Improving a minibinder against an NlpC/P60 domain

The target is a bacterial protein containing an NlpC/P60 domain. The site is formed mostly by loops, with a few residues from helices and strands, and it offers many polar and charged side chains. The binder is a helical miniprotein of 64 residues.

Target sequence: MSKVKLDGYLNKHISEICGVGYNKNSDNHCAHFVSHVLGLNFGYTCGMMVHSSQSAGSIRVQEIFPKCKQVGSWDTLNDSLECGLVFITRASNVNIQDKTMLNVPRKHVGIFYGKDIKKVWHYSNSRNRVVSQSIEEFSYHYRAPDNALFWGSFPEGIRL

Starting binder: MLREFVDRFYNNDGADDEDPDAYVRRYLREHGLPPSLVARYAAVVRAALAEPDVDAEEILRRFQ

Folding the sequences together gives this model.
């Protein structure tokens, strides 16, 4: 069920997902996609970006991270967590104890799903569409050597 | 205008191989802004990428 829902987004441009018109290719849509899939509407939203009062989705990676129920480095992920959020950014940007992520460039988020082998559904801004990748493929999203993966369980009351 | 650009760039997933000038030209075109802003906006991008620990408010303070 959850994989079928995620696969339904594959190859969609953000304009096929967001109804408020925040859909230009020069804007970042990774958090934007995640928020529309999950119904996240806290912090700064796509509606605010286009001056709309409509209900809208969260668009800032660093505002989603602290809303996760739990977070951790990817290597601490409990195998029983089959679905959640995966983040990539420089390790120095993240404080797991404080559940914070700095507002600095090069932050990306996707939805992971899988029992034994996990894949990531995320919005590729370079391809301007939703894609799925292995965790290993996603781990190369940024070239800088100090990038790391972090997991987050869904915020309270949120499920696929 | 600069605050909005910095805000959007700092939310940018920023593929490492995208040329700052090319990104800025695309942004300016898509948002209906004059191309004369390329040099200033690209300088902001280059500064942010050169100092990845500097946050958006600090970058704004430097370039306002």
């Amino acid at each position: 069920m959850s994989k079928v829902k995620l696969d339904g987004y594959l190859n969609k441009h953000i304009s096929e997902i967001c109804g408020v018109g925040y859909n230009k290719n020069s804007d970042n849509h990774c958090a934007h996609f995640v928020s529309h899939v999950l119904g996240l509407n806290f912090g700064y939203t796509c509606g605010m970006m286009v001056h709309s009062s409509q209900s809208a989705g969260s668009i800032r990676v660093q505002e989603i991270f602290p809303k996760c129920k739990q977070v951790g480095s990817w290597d601490t992920l409990n195998d029983s967590l089959e679905c959640g959020l995966v983040f990539i950014t420089r390790a120095s940007n993240v404080n797991i104890q404080d559940k914070t992520m700095l507002n600095v460039p090069r932050k990306h988020v996707g939805i992971f799903y899988g029992k034994d082998i996990k894949k990531v559904w995320h919005y590729s801004n370079s391809r301007n569409r939703v894609v799925s990748q292995s965790i290993e493929e996603f781990s190369y999203h940024y070239r800088a050597p100090d990038n790391a993966l972090f997991w987050g369980s869904f915020p309270e009351g949120i499920r696929l | 205008m600069l605050r909005e650009f910095v805000d959007r760039f700092y939310n940018n997933d920023g593929a490492d191989d995208e040329d700052p000038d090319a990104y800025v030209r695309r942004y300016l075109r898509e948002h209906g802004l004059p191309p004369s802003l390329v040099a200033r906006y690209a300088a902001v991008v280059r500064a942010a990428l050169a100092e990845p620990d500097v946050d958006a408010e600090e970058i704004l303070r430097r370039f306002q």

Nothing here is measured in a lab: the structures are computed, and each effect is judged from how a model rates the predicted interface. Every step makes a few replacements in the parent sequence, the best design so far, and is compared with it.

The first step, D7E+Y10M+E30D, leaves predicted affinity about level. Binder Glu7 keeps the salt bridge to target Arg60, and Met10 lies against target Asn103, Val104 and Pro105 just as the tyrosine does. In the second helix, the shorter Asp30 still hydrogen bonds to target Ser26 but loses target Lys24 and Asn25. The parent sequence stays.

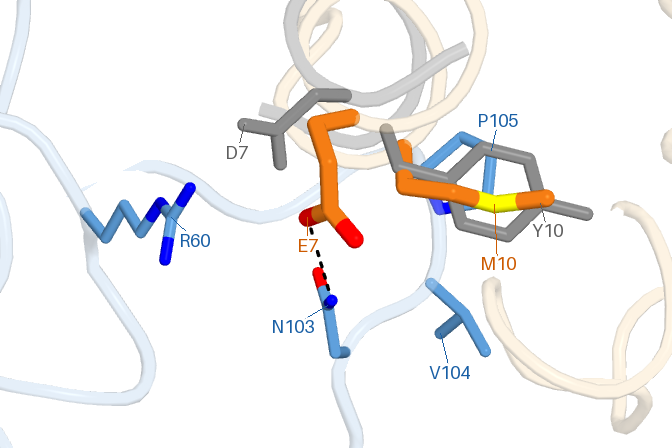
Y10M and D7E near target Arg60, Asn103, Val104 and Pro105, with old side chains gray, new ones orange and target residues blue. Each close-up shows one of several predicted models, with close polar atoms joined by dashes; only those that persist from model to model count as bonds in the text.

With N11Q+H31Y+D55E, predicted affinity rises. In the binder's first helix, Gln11 trades a hydrogen bond to the backbone of target Ile59 for one to target Asn103. Tyr31 adds packing against target Asp27. In a binder loop, Asp55 only grazes the target, whereas Glu55 rests against target Leu102 and hydrogen bonds to the Asn103 backbone. Longer side chains plausibly reach these partners better, though their contributions cannot be separated. All three enter the parent sequence.

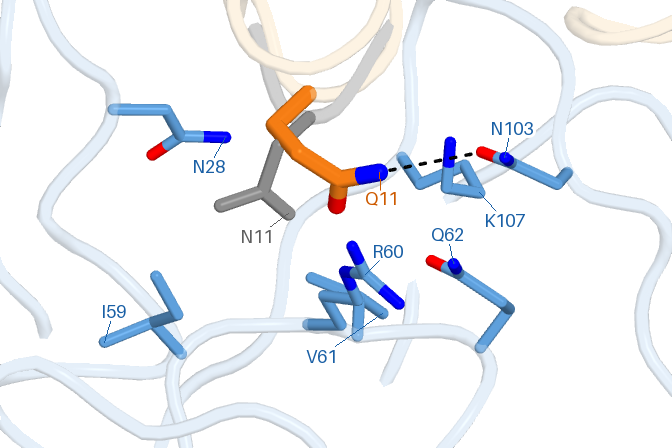
N11Q among target Asn28, Ile59, Arg60 and Asn103.

R8W+E55L makes no clear difference to predicted affinity. Binder Trp8 gives up arginine's salt bridge to target Asp27 and its contact with Met49, but hydrogen bonds to target Ser26 and Asp27. Leu55 cannot make glutamate's hydrogen bond and sits only loosely by target Asn103. Gains may offset losses, and neither replacement is kept.

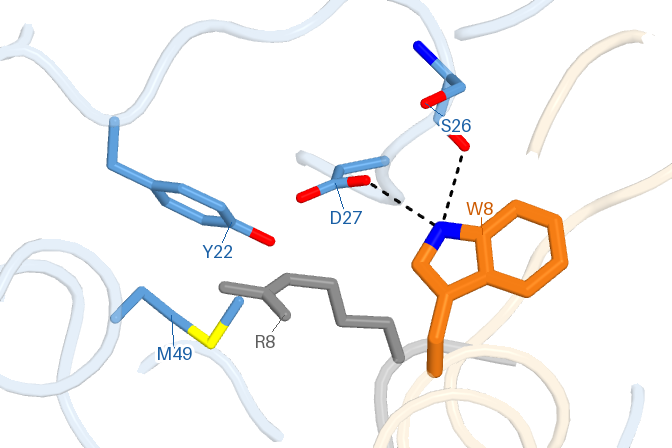
R8W near target Ser26, Asp27 and Met49.

Predicted affinity rises with R26H+A42K. Binder His26, in the second helix, settles against target Ser26, which the arginine only brushes, and binder Tyr31 gains a hydrogen bond to that serine. Position 42, in the third helix, stays clear of the target with either residue. A closer fit around the serine may help, although a few contacts elsewhere disappear. Both replacements are carried forward.

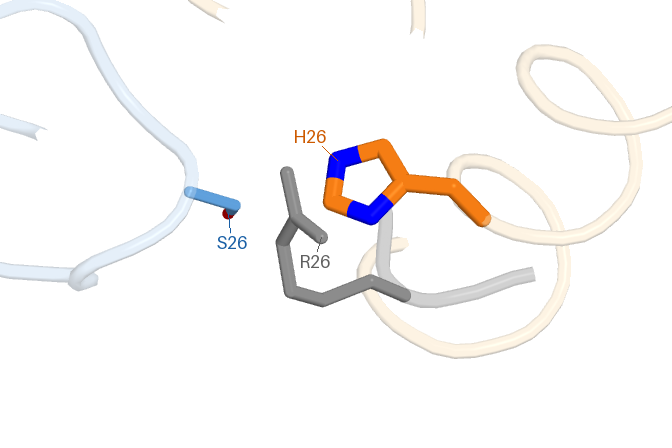
R26H beside target Ser26.

Next comes D7E+D17T, and predicted affinity rises. Binder Glu7 retains the salt bridge to target Arg60 while its longer chain meets target Tyr44 and Met49. Thr17, in the loop after the first helix, gives up a salt bridge to target Arg106. Elsewhere, binder Glu4 gains a hydrogen bond to target His51. Added contact along the first helix may explain the gain, but D7E is also part of the neutral first step, so context seems to matter. This variant becomes the parent sequence.

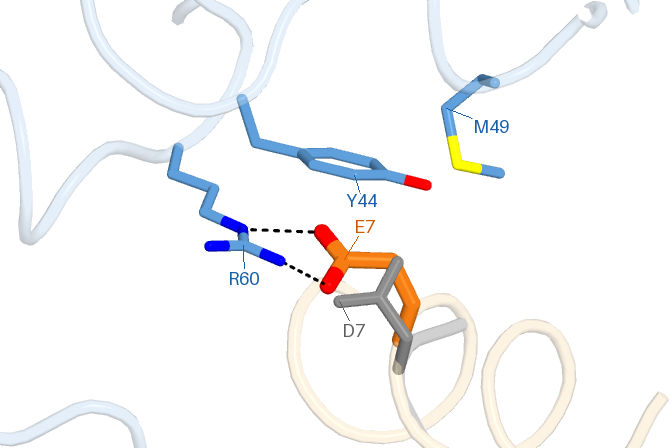
D7E with target Tyr44, Met49 and Arg60.

E4A+E30D brings a steep fall in predicted affinity. Binder Ala4 cannot hydrogen bond to target His51, and nearby Glu7 loses its packing against target Tyr44 and Met49. Asp30, meanwhile, gains hydrogen bonds to target Ser26 and contact with Lys24. The contacts point to a loosened first helix as the likelier cost, and the pair is dropped.

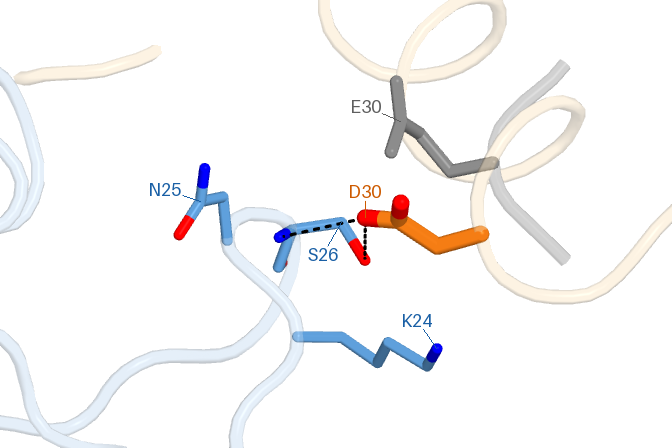
E30D beside target Lys24, Asn25 and Ser26.

For N12S+E30D+I59R, predicted affinity rises. Binder Ser12 forms a backbone-to-backbone hydrogen bond with target Arg106, and binder Glu18 gains a salt bridge to the same arginine. Asp30 again engages target Lys24 and Ser26, while binder Arg59, in the fourth helix, makes no lasting contact. A better seated loop around Arg106 is a plausible cause. E30D has now accompanied a level result, a fall and a rise, so its own effect is unclear. All three join the parent sequence.

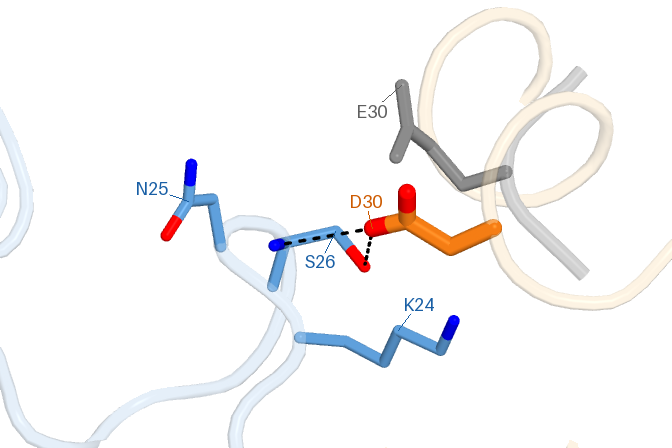
E30D near target Lys24, Asn25 and Ser26.

After F9G+V54M+E55R, predicted affinity falls sharply, and the model cannot place the binder reliably. In the parent sequence, Phe9 rests on target Pro105, Val54 skims Val104, and Glu55 holds Leu102 and Asn103. Glycine removes a ring and tends to destabilize helices, while arginine reverses the charge at position 55. Either could matter, and the variant is discarded.

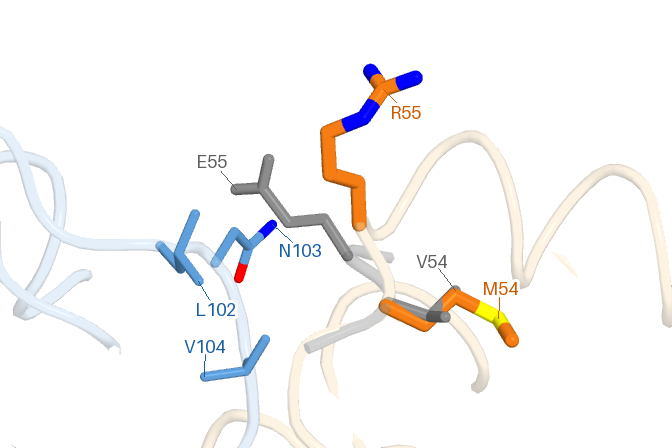
E55R and V54M laid onto the parent's pose, near target Leu102, Asn103 and Val104.

Predicted affinity falls with E18P+Y23E+E55G. Binder Pro18 forfeits the salt bridge and packing with target Arg106, and Gly55 has no side chain to reach target Leu102 or the Asn103 backbone. Glu23 loses only a faint contact with target Ser26. Removing the two engaged glutamates probably accounts for the decline, so the parent sequence stands.

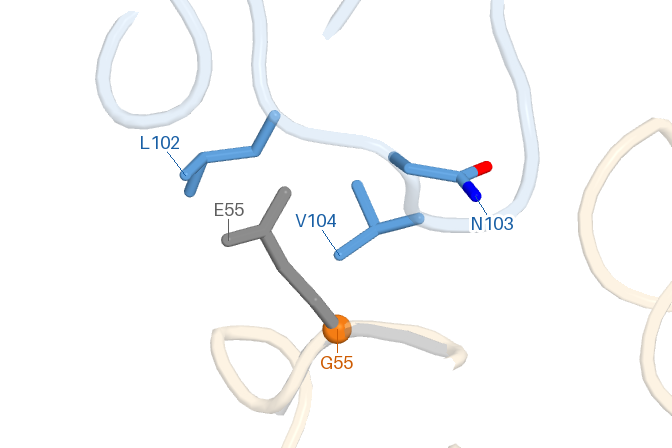
E55G next to target Leu102, Asn103 and Val104.

The step E7H+D30R+P52E produces a large fall in predicted affinity. Binder His7 actually gains contact, nestling among target Tyr44, Met49, Ile59 and Arg60. However, Arg30 loses the hydrogen bonds to target Ser26 and may be unwelcome near positively charged Lys24. Glu52 loses proline's contact with target Arg90, and binder Tyr10 leaves target Val104 and Pro105. Extra contact in one spot does not appear to repay losses across the site, and nothing is kept.

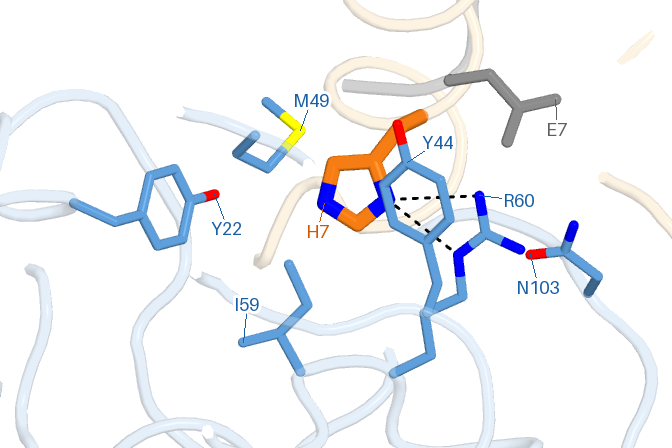
E7H among target Tyr44, Met49, Ile59 and Arg60.

With D53S+E55S+A56R, predicted affinity falls a long way. Binder Ser53 lacks the charge to pair with target Arg90, and Ser55 only grazes target Asn103. Binder Ala56 shares a backbone hydrogen bond with that asparagine, whereas Arg56 loses it and brings a positive charge close to target Arg60. Stripping acids and adding a base probably suits this arginine-bearing surface poorly. The variant is set aside.

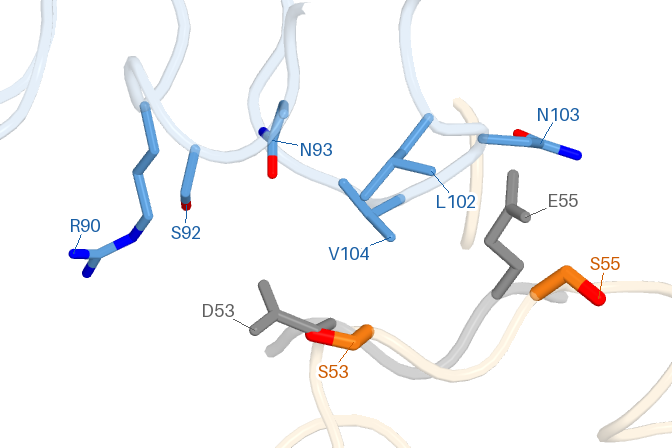
E55S and D53S near target Arg90, Leu102, Asn103 and Val104.

D13Q+D30E sends predicted affinity far down, leaving no dependable binding arrangement. In the parent sequence, the loop residue Asp13 hydrogen bonds to target His108, Asn125, His141 and Tyr142. Glutamine is longer and uncharged, and may not fit that network. Since earlier parents carry Glu30 and still dock, position 13 is the stronger suspect. Neither replacement is retained.

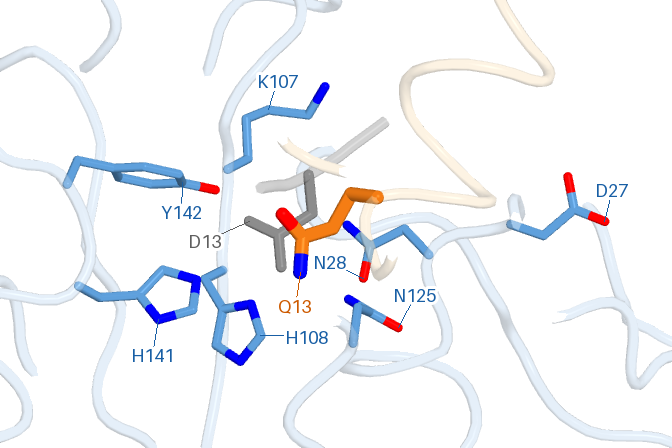
D13Q laid onto the parent's pose, among target His108, Asn125, His141 and Tyr142.

Predicted affinity also falls steeply with D13G+T17V. Binder Gly13 loses the whole aspartate network, and binder Gln11 lets go of target Asn28, Arg60 and Asn103. Val17 forms a backbone hydrogen bond to target Arg106, evidently too little to compensate. Asp13 seems to position its neighbors as well as make its own contacts, and it stays in the parent sequence.

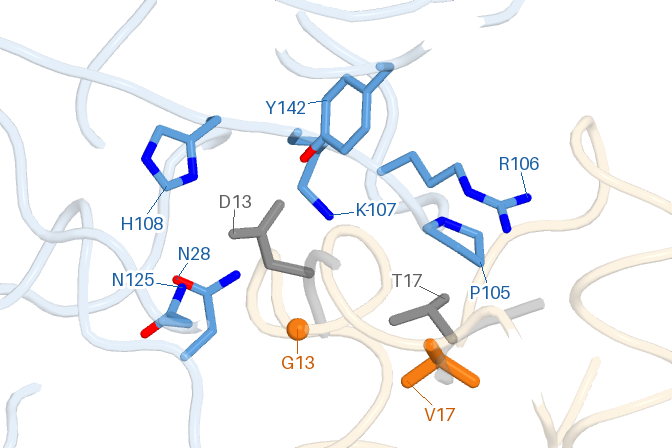
D13G and T17V near target Asn28, Arg106, His108, Asn125 and Tyr142.

Q11A+D13Q+H26E gives a large fall in predicted affinity, and the binder shifts on the target. Binder Ala11 loses glutamine's hydrogen bonds to target Asn28 and Asn103, Gln13 makes only glancing contacts, and Glu26 remains marginal near target Ser26. Binder Ser12 and Glu18 also lose contacts with target Arg106. This fits an anchoring role for Asp13, though Ala11 may add to the loss. The variant is not kept.

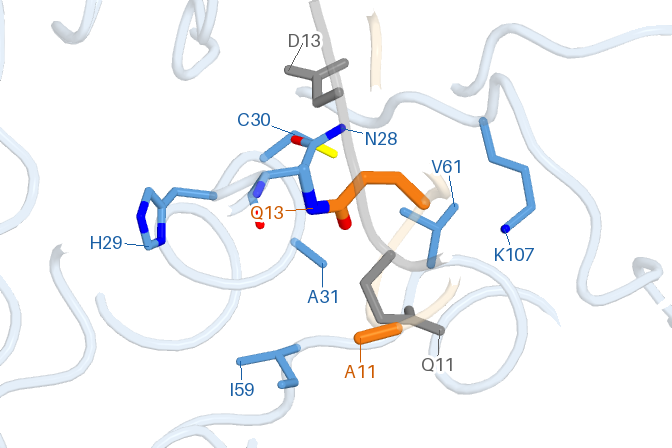
D13Q and Q11A near target Asn28, Ile59 and Lys107, with the old binder laid onto the new pose.

Under E7D+E18R+E55D, predicted affinity falls. Position 7 of the binder is by now only loosely associated with target Arg60, with either acid. Arg18 turns a salt bridge with target Arg106 into a meeting of positive charges. Asp55 keeps its charge but appears too short to hold target Leu102 and Asn103. These last two changes are the likelier causes, and the parent sequence is unchanged.

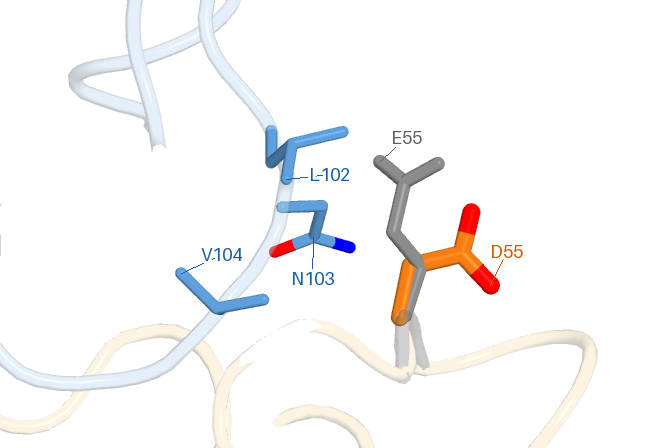
E55D beside target Leu102, Asn103 and Val104.

Y10W+D53L leads to a marked fall in predicted affinity. Binder Trp10 preserves tyrosine's contacts with target Val104, Pro105 and Lys107. Leu53 touches target Ser92 but abandons the salt bridge to target Arg90. That lost ion pair is the more visible cost, although the bulkier tryptophan cannot be cleared. Both are dropped.

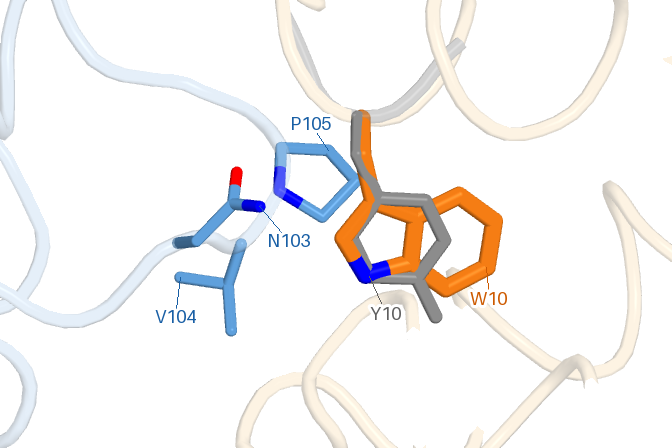
Y10W against target Asn103, Val104 and Pro105.

The best design overall comes from the seventh step and carries D7E+N11Q+N12S+D17T+R26H+E30D+H31Y+A42K+D55E+I59R. Its predicted affinity is far above that of the starting binder, and its interface is modelled with confidence.

Final binder: MLREFVERFYQSDGADTEDPDAYVRHYLRDYGLPPSLVARYKAVVRAALAEPDVEAEERLRRFQ

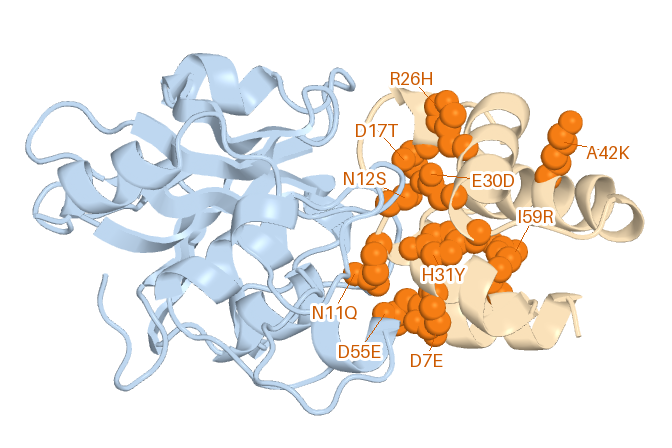
The final complex, with the target pale blue, the binder pale orange and side chains that differ from the start as orange spheres.

For this target, the predictions favor a binder anchored by Asp13, whose short acidic side chain fits among target His108, Asn125, His141 and Tyr142. They also favor acids facing the target's arginines, with binder Glu18 at Arg106 and Asp53 at Arg90. Binder Gln11 and Glu55 offer the reach to hydrogen bond with target Asn103, although leucine at 55 is tolerated alongside Trp8. Sizeable hydrophobic side chains at binder positions 9 and 10 cover target Val104 and Pro105, while binder Asp30 and Tyr31 supply hydrogen bonds and packing along the target loop from Lys24 to Asp27.

The predictions argue against replacing Asp13 or Asp53, shortening Glu55, trimming Glu4 or Phe9, and placing positive charges near target Arg60 or Arg106. Because every step combines replacements, these preferences remain inferences, best supported where changes at one position repeatedly agree.